The starting design is a 91-residue helical minibinder against ResA, a bacterial thiol-disulfide oxidoreductase. It lays three helices across a surface made mostly of target loops. All structures and binding effects here are a model's best guesses, and none has been measured.

Target: MVQLVAGTYPLRWPSLPGPPKVGSPAPPIDVEPYRGEMSRQLARGRKHLLFFWATWCGACKAALPELQAFAETNGVRVVAITDEPRKQLDRFFENYRGVFPPDVAIDEFRKAFVAYGVSGTPTFVLVDEDGHVSAVHVGYDAKRGLPFEGWTWHR

Starting binder: MKTPKERKEEIKSLALAFLSLGKKLVKKGIVTEEEAEEAYEKAVEALENGKEREALEIYWELKNLYHANDGKPSKEEVLKIFKKLIELAEE

Here is the predicted structure of the unmutated complex.
């Protein structure tokens, strides 16, 4: 009680944090790997796209082919992060046969979701090789596609 | 093995998750601000009293109810889950 009330958490309805600013250091993550070759943290020296998603999220799944194409074209490692329990992912992947990023992680207690101010899914965050946020995008509309096509990573 | 710092971060993050979901429910008119505030306070109490796994399960139940109903769960079902938080905090 005292720890959350006294220093870190108000008793009344506070404002929730927003997403990180472009150009700022990417908030660290500490996620539970579900599958793929990812570690618990983001490695320096590689571009990452953090894909905040959920198994119930139709727009997330609709984005997957375009997301994969973008990542392959730009040499970006996609990390698919959800706050869902492992058993929900087990059920999802047992039946899912479409394109999906190989690196999947669970943020069960929502530490990464909160740190990145994720208010809805999908949310996309590009992190450059130096660990800084290059872009943030919320949502996906298949008619408009991903807005990242105009971005070039010069490093 | 989780360190004390990792547990504190998890408690804070899950409390904020309850807050965010409660605000969505109020904004959609499903529950009153007072009802969501009480549920939030009980979630924080449970988290601070070492019941983070149980609170997480209740959070997931609420989130699943929300999405299974396309963001429009019934008030009665939501209040039933809020009651689970109140009971958890009072154990």
């Amino acid at each position: 009680m005292v720890q959350l009330v006294a220093g870190t958490y108000p008793l009344r309805w506070p404002s929730l944090p927003g997403p990180p600013k472009v150009g700022s250091p990417a908030p660290p993550i500490d996620v539970e790997p579900y599958r793929g070759e990812m570690s618990r943290q983001l490695a320096r020296g590689r571009k990452h796209l953090l894909f905040f998603w959920a198994t119930w999220c139709g727009a997330c799944k609709a984005a997957l082919p375009e997301l994969q194409a973008f990542a392959e074209t730009n040499g970006v490692r996609v990390v698919a992060i959800t706050d869902e329990p492992r058993k929900q992912l087990d059920r999802f992947f047992e039946n899912y046969r479409g394109v999906f990023p190989p690196d999947v992680a669970i943020d069960e207690f929502r530490k990464a979701f909160v740190a990145y101010g994720v208010s809805g899914t999908p949310t996309f965050v590009l992190v450059d090789e130096d660990g800084h946020v290059s872009a943030v995008h919320v949502g996906y509309d298949a008619k408009r596609g991903l807005p990242f096509e105009g971005w070039t990573w010069h490093r | 093995m989780k360190t004390p710092k990792e547990r504190k971060e998890e408690i804070k993050s899950l409390a904020l998750a309850f807050l965010s979901l409660g605000k969505k429910l109020v904004k959609k008119g499903i529950v009153t601000e007072e009802e969501a505030e009480e549920a939030y306070e009980k979630a924080v109490e449970a988290l601070e009293n070492g019941k983070e796994r149980e609170a997480l399960e209740i959070y997931w139940e609420l989130k699943n109810l929300y999405h299974a109903n396309d963001g429009k769960p019934s008030k009665e079902e939501v209040l039933k889950i809020f009651k689970k938080l109140i009971e958890l905090a009072e154990e």

Helices 1 and 2 flank the target's Trp13, and helix 1 continues across target residues Phe109 to Val114. Helix 3 runs from the target's Glu108 past Asp83 to Trp56. Each variant is built on the best design so far, the parent.

Let's talk about E10A/S13A/E91Q. It is predicted to hurt binding. Binder Ala10 still meets the target's Phe109 and Lys111, Ala13 adds target Val114, and position 91 stays off the interface. Binder Trp60 loses target Glu84. The contacts explain little, though removing an acid beside Lys111 may cost some attraction.

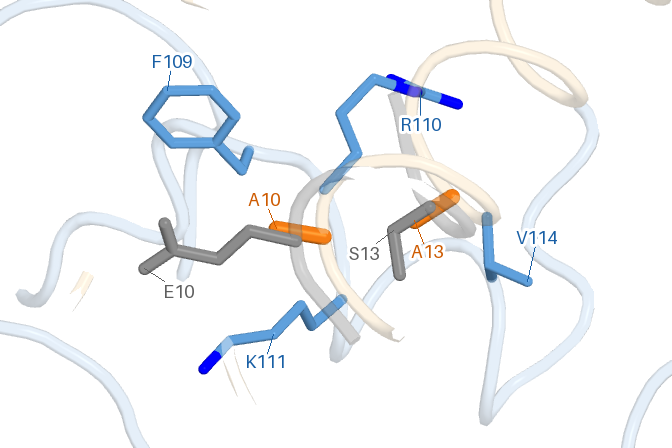
S13A and E10A by target Phe109, Arg110, Lys111 and Val114, with old side chains gray, new ones orange and target residues blue. Dashes in these pictures mark polar contacts in a single prediction; the text goes by what most predictions agree on, which may be fewer bonds.

The P4E/L19A/E37K/E52P variant looks, in the model, like a better binder than the parent. In helix 1, Ala19 keeps the target's Pro14 but gives up the leucine's contacts with Trp13 and Leu16. Binder Lys37 lies against target Trp13 as the glutamate did, Pro52 only grazes Phe109, and Glu4 makes no lasting contact. The binder's Leu16 gains target Pro14 and its Arg53 gains Phe109, so a smaller residue 19 may let the surfaces settle together. All four replacements carry forward.

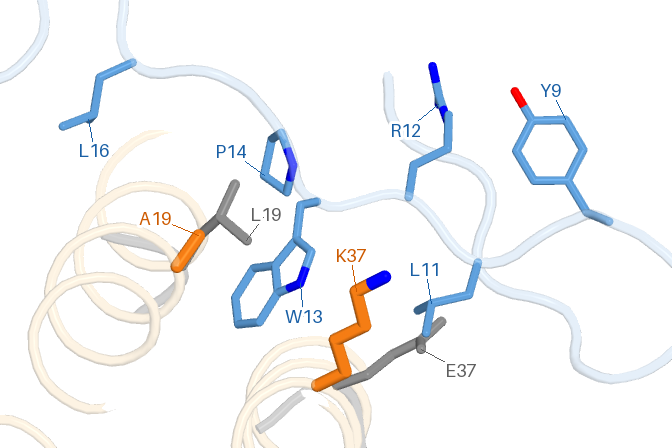
L19A and E37K with target Tyr9, Leu11, Trp13, Pro14 and Leu16.

Carrying K8Q/A17G, the binder should attach more firmly, by prediction. Both sit in helix 1: Gln8 drops a faint contact with target Met1, and Gly17 only brushes Arg110, where alanine rested. Binder Lys24 also loses a hydrogen bond to the target's Ser119 backbone. These losses don't explain the gain, but this becomes the parent.

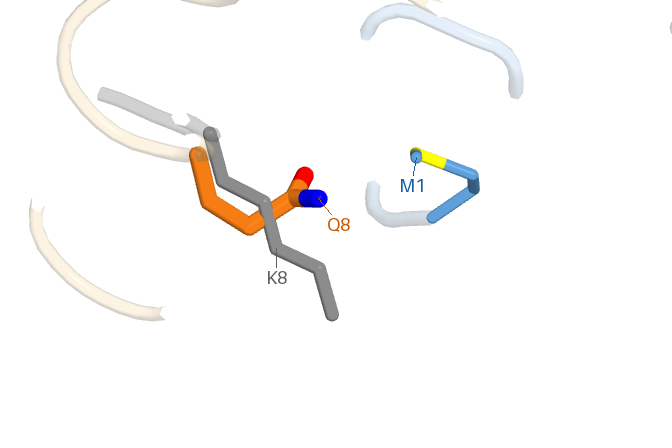
K8Q beside target Met1.

What E9D/S20N/R53P produces is weaker predicted binding. Binder Asp9 remains marginal to target Lys111, and Asn20 picks up target Leu16. Pro53 in helix 3 gives up the salt bridge to target Glu108, while binder Ala19 loses a contact with Trp13 that it makes in this parent. Proline might disturb the helix, but the blame can't be assigned.

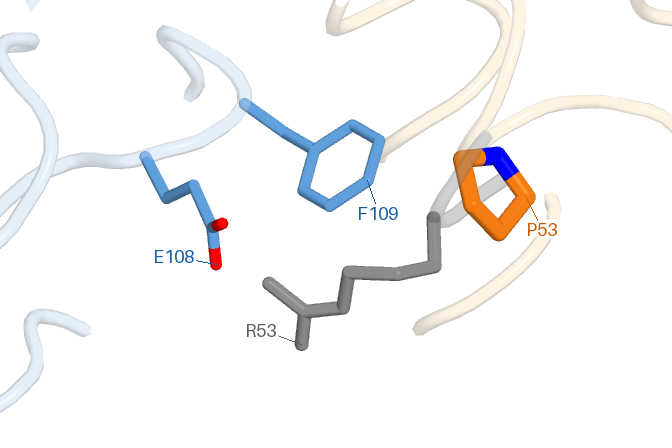
R53P near target Glu108 and Phe109.

Computed binding strength for K12R/E41D/W60H seems higher than for the parent. Binder residue 12 trades target Leu4 for Leu11, and Asp41 drops a glancing contact with Tyr9. In helix 3, His60 releases target Glu84 but keeps tryptophan's hydrogen bond to the Asp83 backbone and its packing on Asp83 and Pro85. Binder Lys23 and Tyr40 gain hydrogen bonds to the target backbone at Trp13 and Leu11 respectively, which may account for the improvement. All three replacements stay.

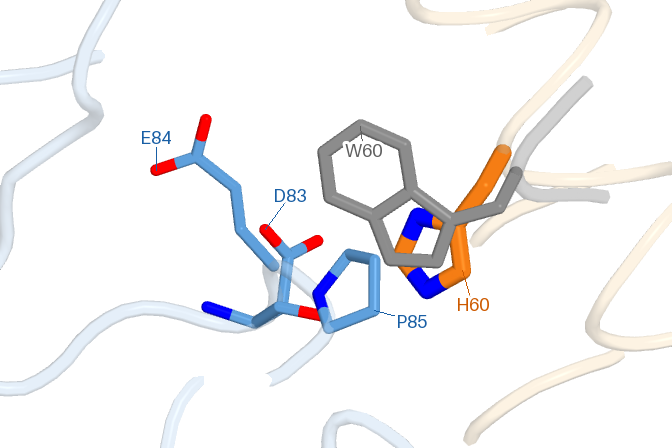
W60H with target Asp83, Glu84 and Pro85.

Y40M/H60V/N64F/H67N is expected to weaken binding greatly. Binder Tyr40 in helix 2 covered the target's Leu11, Trp13 and Pro14 and bonded to the Leu11 backbone, whereas methionine hardly reaches Trp13. Binder Val60 and Phe64 lack the polar groups that bonded to target Asp83 and Gln88, though Asn67 still meets Trp56. The binder shifts, and its Glu33 lets go of target Trp13. Stripping anchors from both ends of the interface probably costs too much.

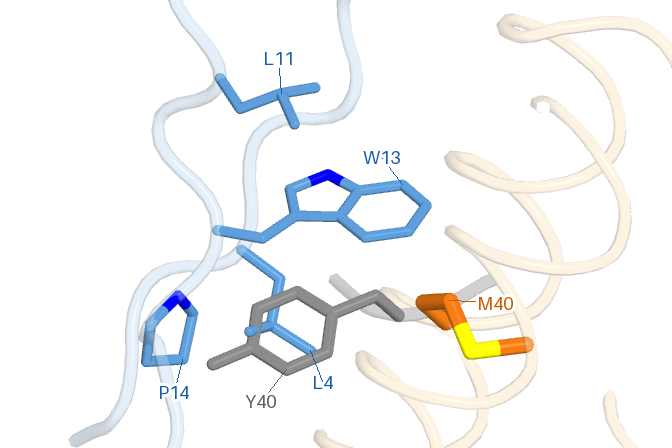
Y40M with target Leu4, Leu11, Trp13 and Pro14.

Let's talk about K37E/K63R. The prediction is that it hurts binding. Binder Glu37 still lies on target Trp13, and Arg63 repeats lysine's contact with Trp56, salt bridge to Asp83 and closeness to the like-charged Arg110. However, binder Arg12 loses target Leu11 and binder Glu33 loses Trp13. An acid one turn from Glu33 may repel it, and lysine may simply suit the face of an indole ring better.

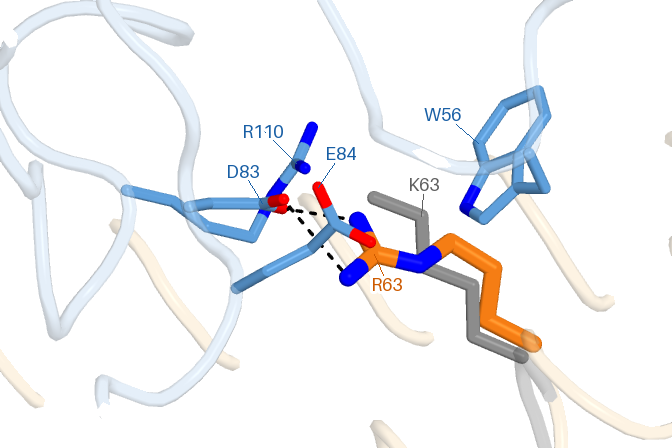
K63R among target Trp56, Asp83, Glu84 and Arg110.

The L16S/A19I/H67N variant looks like a far worse binder than the parent in the prediction. Binder Leu16 spanned the target's Pro14 and Val114, while serine meets only target Leu16. Binder Ile19 reaches that same leucine, and Asn67 stays on target Trp56. The binding position moves, and binder Lys23 loses its bonds to the target's Trp13 and Pro14 backbone. Shrinking one helix 1 side chain while enlarging its neighbour plausibly tilts the helix.

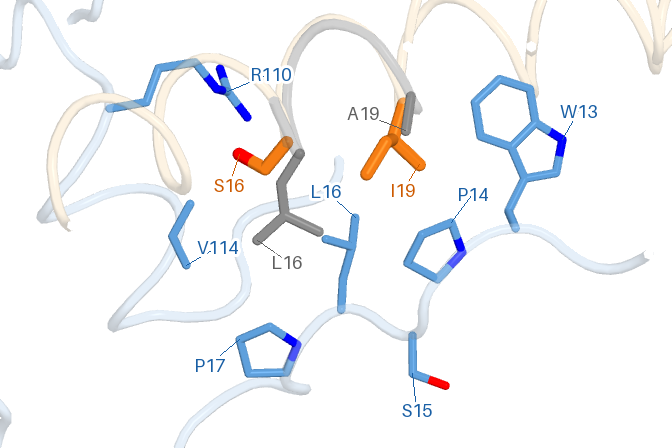
L16S and A19I by the target's Trp13 to Pro17 loop, Arg110 and Val114.

Carrying A19V/L56M/H67Q, the binder is predicted to attach much less firmly. Val19 adds target Leu16, Met56 keeps leucine's contacts with Glu108 and Phe109, and Gln67 stays on Trp56. The binder gains contacts elsewhere, although its Lys23 loses a hydrogen bond to target Ser15. Little here explains so large a drop. Bulk at binder position 19 is a suspect again, but so is losing His67.

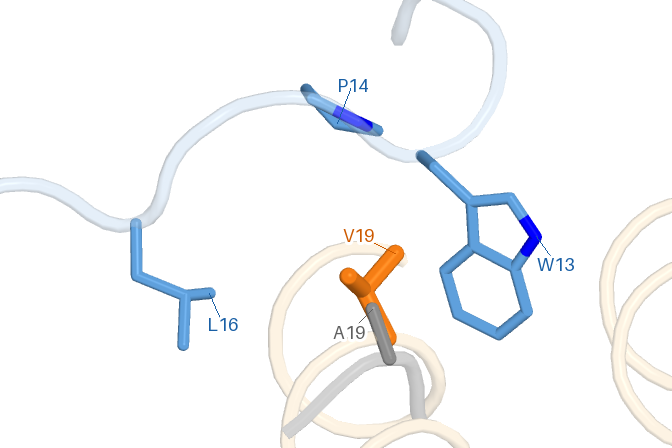
A19V with target Trp13, Pro14 and Leu16.

What K37R/R53K/Y59L produces in the model is weaker binding. Binder Arg37 stays on target Trp13, but Lys53 fails to bridge to Glu108 despite keeping the charge. In helix 3, Tyr59 both lay against and hydrogen-bonded to target Arg110, which leucine scarcely reaches. A ring with a hydroxyl suits an arginine partner, so this is a plausible cost. Binder Glu33 and Pro52 also lose packing.

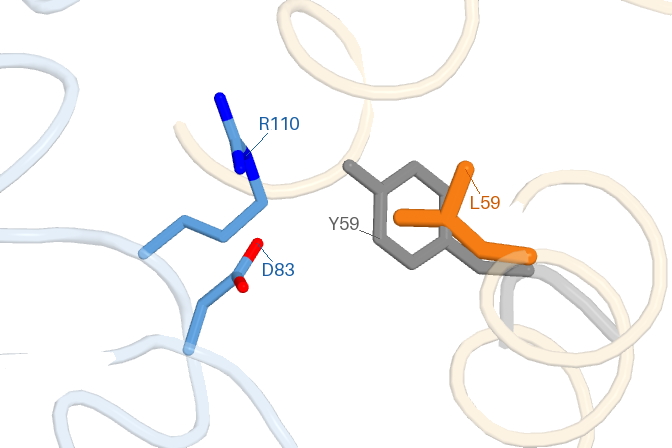
Y59L near target Asp83 and Arg110.

Predicted binding strength for E10R/L14Q/Y40F is lower than for the parent. Binder Arg10 keeps target Phe109 but leaves Lys111, as like charges might. Gln14 also meets Phe109, but without the backbone-to-backbone hydrogen bond seen with leucine. Binder Phe40 still covers target Trp13 and Pro14 yet loses Leu11 altogether, suggesting that tyrosine's hydroxyl secures that part of the loop.

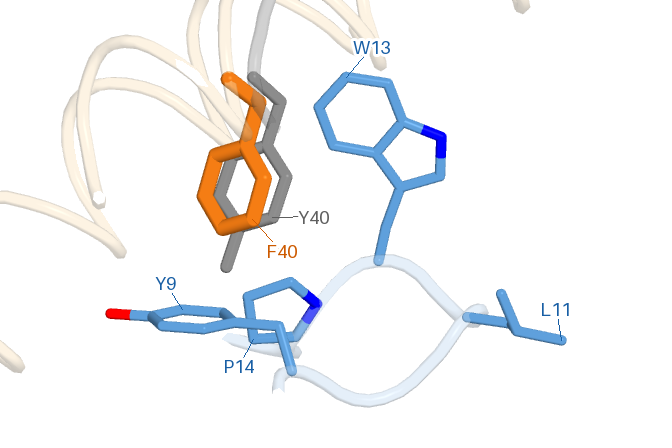
Y40F with target Tyr9, Leu11, Trp13 and Pro14.

Q8F/G17V/L56F/Y59K is expected to weaken binding severely. The model cannot place this binder reliably, so there are no new contacts to read. Binder Gln8 had no regular partner, but Val17 and Phe56 add bulk where the parent faces target Glu108 to Arg110, and Lys59 swaps a partner of Arg110 for a like charge. Crowding and repulsion are both reasonable guesses.

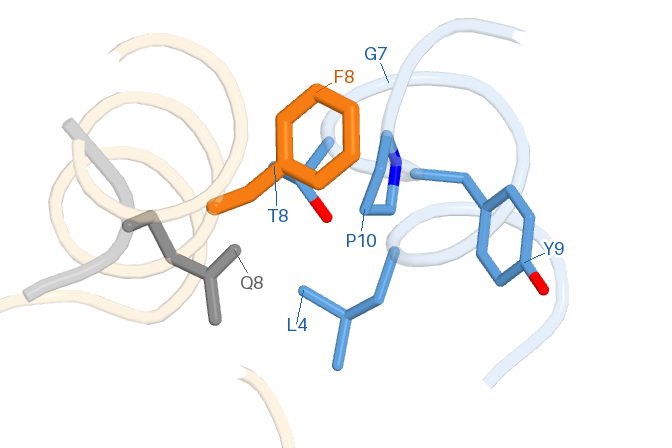
Q8F, laid onto the parent's pose, near target Leu4 and Gly7 to Pro10.

Let's talk about E10Y/A19L/L56I. It is predicted to hurt binding badly, and again no trustworthy docking emerges. The binder loses its acid beside target Lys111, regains bulk against Trp13 and Pro14, and changes the shape it presents to Glu108 and Phe109. The starting design accommodated Leu19, so that replacement alone may not explain the collapse.

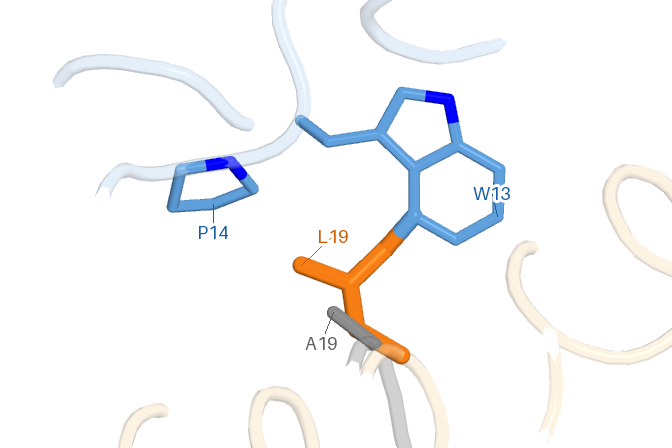
A19L beside target Trp13 and Pro14.

The S20L/K28N/E48L variant looks like a better binder than the parent, as modelled. In helix 1, Leu20 reaches target Ser119 where serine had no steady partner, while Asn28 stays clear of the target. Leu48 in helix 2 newly skims the target's Leu4 and Tyr9, and the binder's Leu16 gains the target's Leu16. Extra nonpolar surface at the rim is the likely benefit, and this is the new parent.

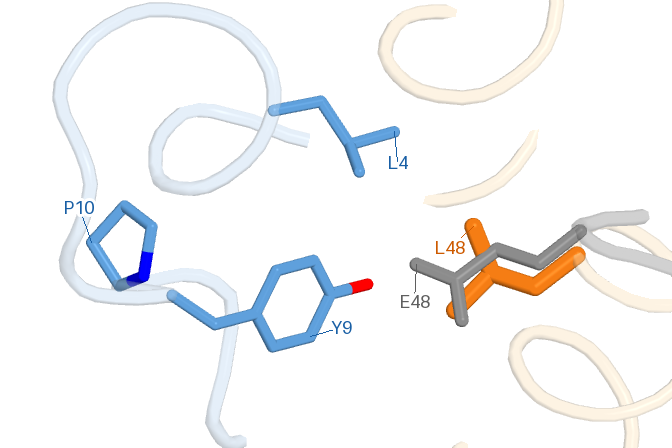
E48L near target Leu4, Tyr9 and Pro10.

Carrying I11L/R53L, the binder is expected to attach with about equal firmness. Binder Leu11 now grazes target Leu4, and Leu48 settles against it. Binder Leu53 forfeits the salt bridge to target Glu108 and most of its contact with Phe109, which Pro52 also leaves. Either the bridge is worth little or the new packing offsets it. The parent stays.

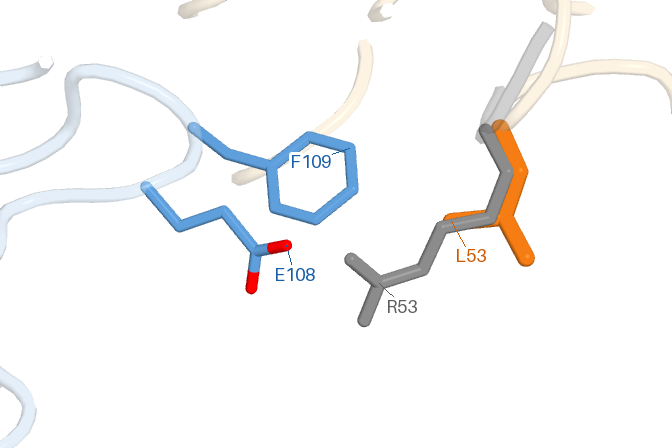
R53L near target Glu108 and Phe109.

What P52N/Y59E produces is weaker computed binding. Binder Asn52 loses proline's contact with target Phe109, and Glu59 only brushes Arg110, forming no salt bridge in place of tyrosine's packing and hydrogen bond. Binder His60 and Asn64 also lose their bonds to target Asp83 and Gln88. Opposite charge alone seems a poor substitute for the ring's reach.

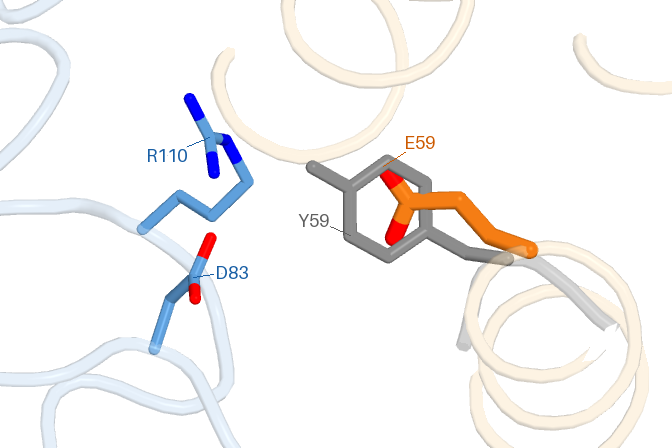
Y59E near target Asp83 and Arg110.

The best design overall combines P4E/L19A/E37K/E52P, K8Q/A17G, K12R/E41D/W60H and S20L/K28N/E48L. Its predicted binding is far better than the start's, and the modelled interface is confident.

Final binder: MKTEKERQEEIRSLALGFALLGKKLVKNGIVTEEEAKEAYDKAVEALLNGKPREALEIYHELKNLYHANDGKPSKEEVLKIFKKLIELAEE

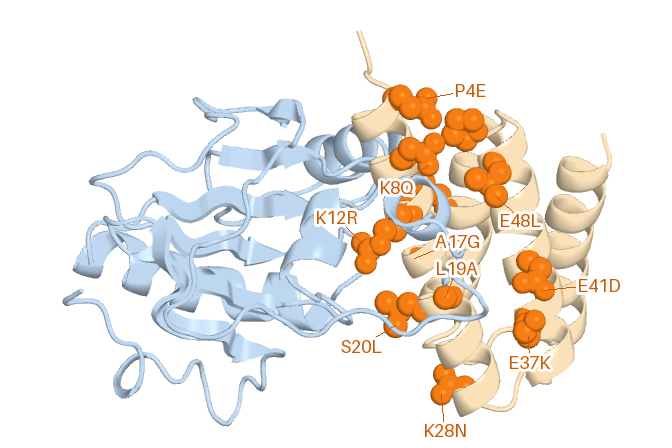
The final complex, with the target pale blue, the binder pale orange and side chains that differ from the start as orange spheres.

Since replacements always came in groups, the preferences at single positions are inferences. The predictions favor enclosing the target's Trp13 and Pro14 with binder Ala19, Lys23, Glu33, Ala36, Lys37 and Tyr40, where Lys23 and the Tyr40 hydroxyl also bond to the loop's backbone. Leucines at binder positions 16 and 20 extend the packing to target Val114 and Ser119.

Around target Glu108 to Lys111, they favor an acid at binder position 10, leucines at 14 and 56, proline at 52, little bulk at 17 and tyrosine at 59, while the Arg53 salt bridge looks negotiable. Further along helix 3, they favor polar residues: His60 and Lys63 for target Asp83, Asn64 for Gln88, and the His67 ring for Trp56. The things to avoid are enlarging binder Ala19, shrinking Leu16, reshaping Leu56, and giving up either tyrosine or these polar partners on helix 3.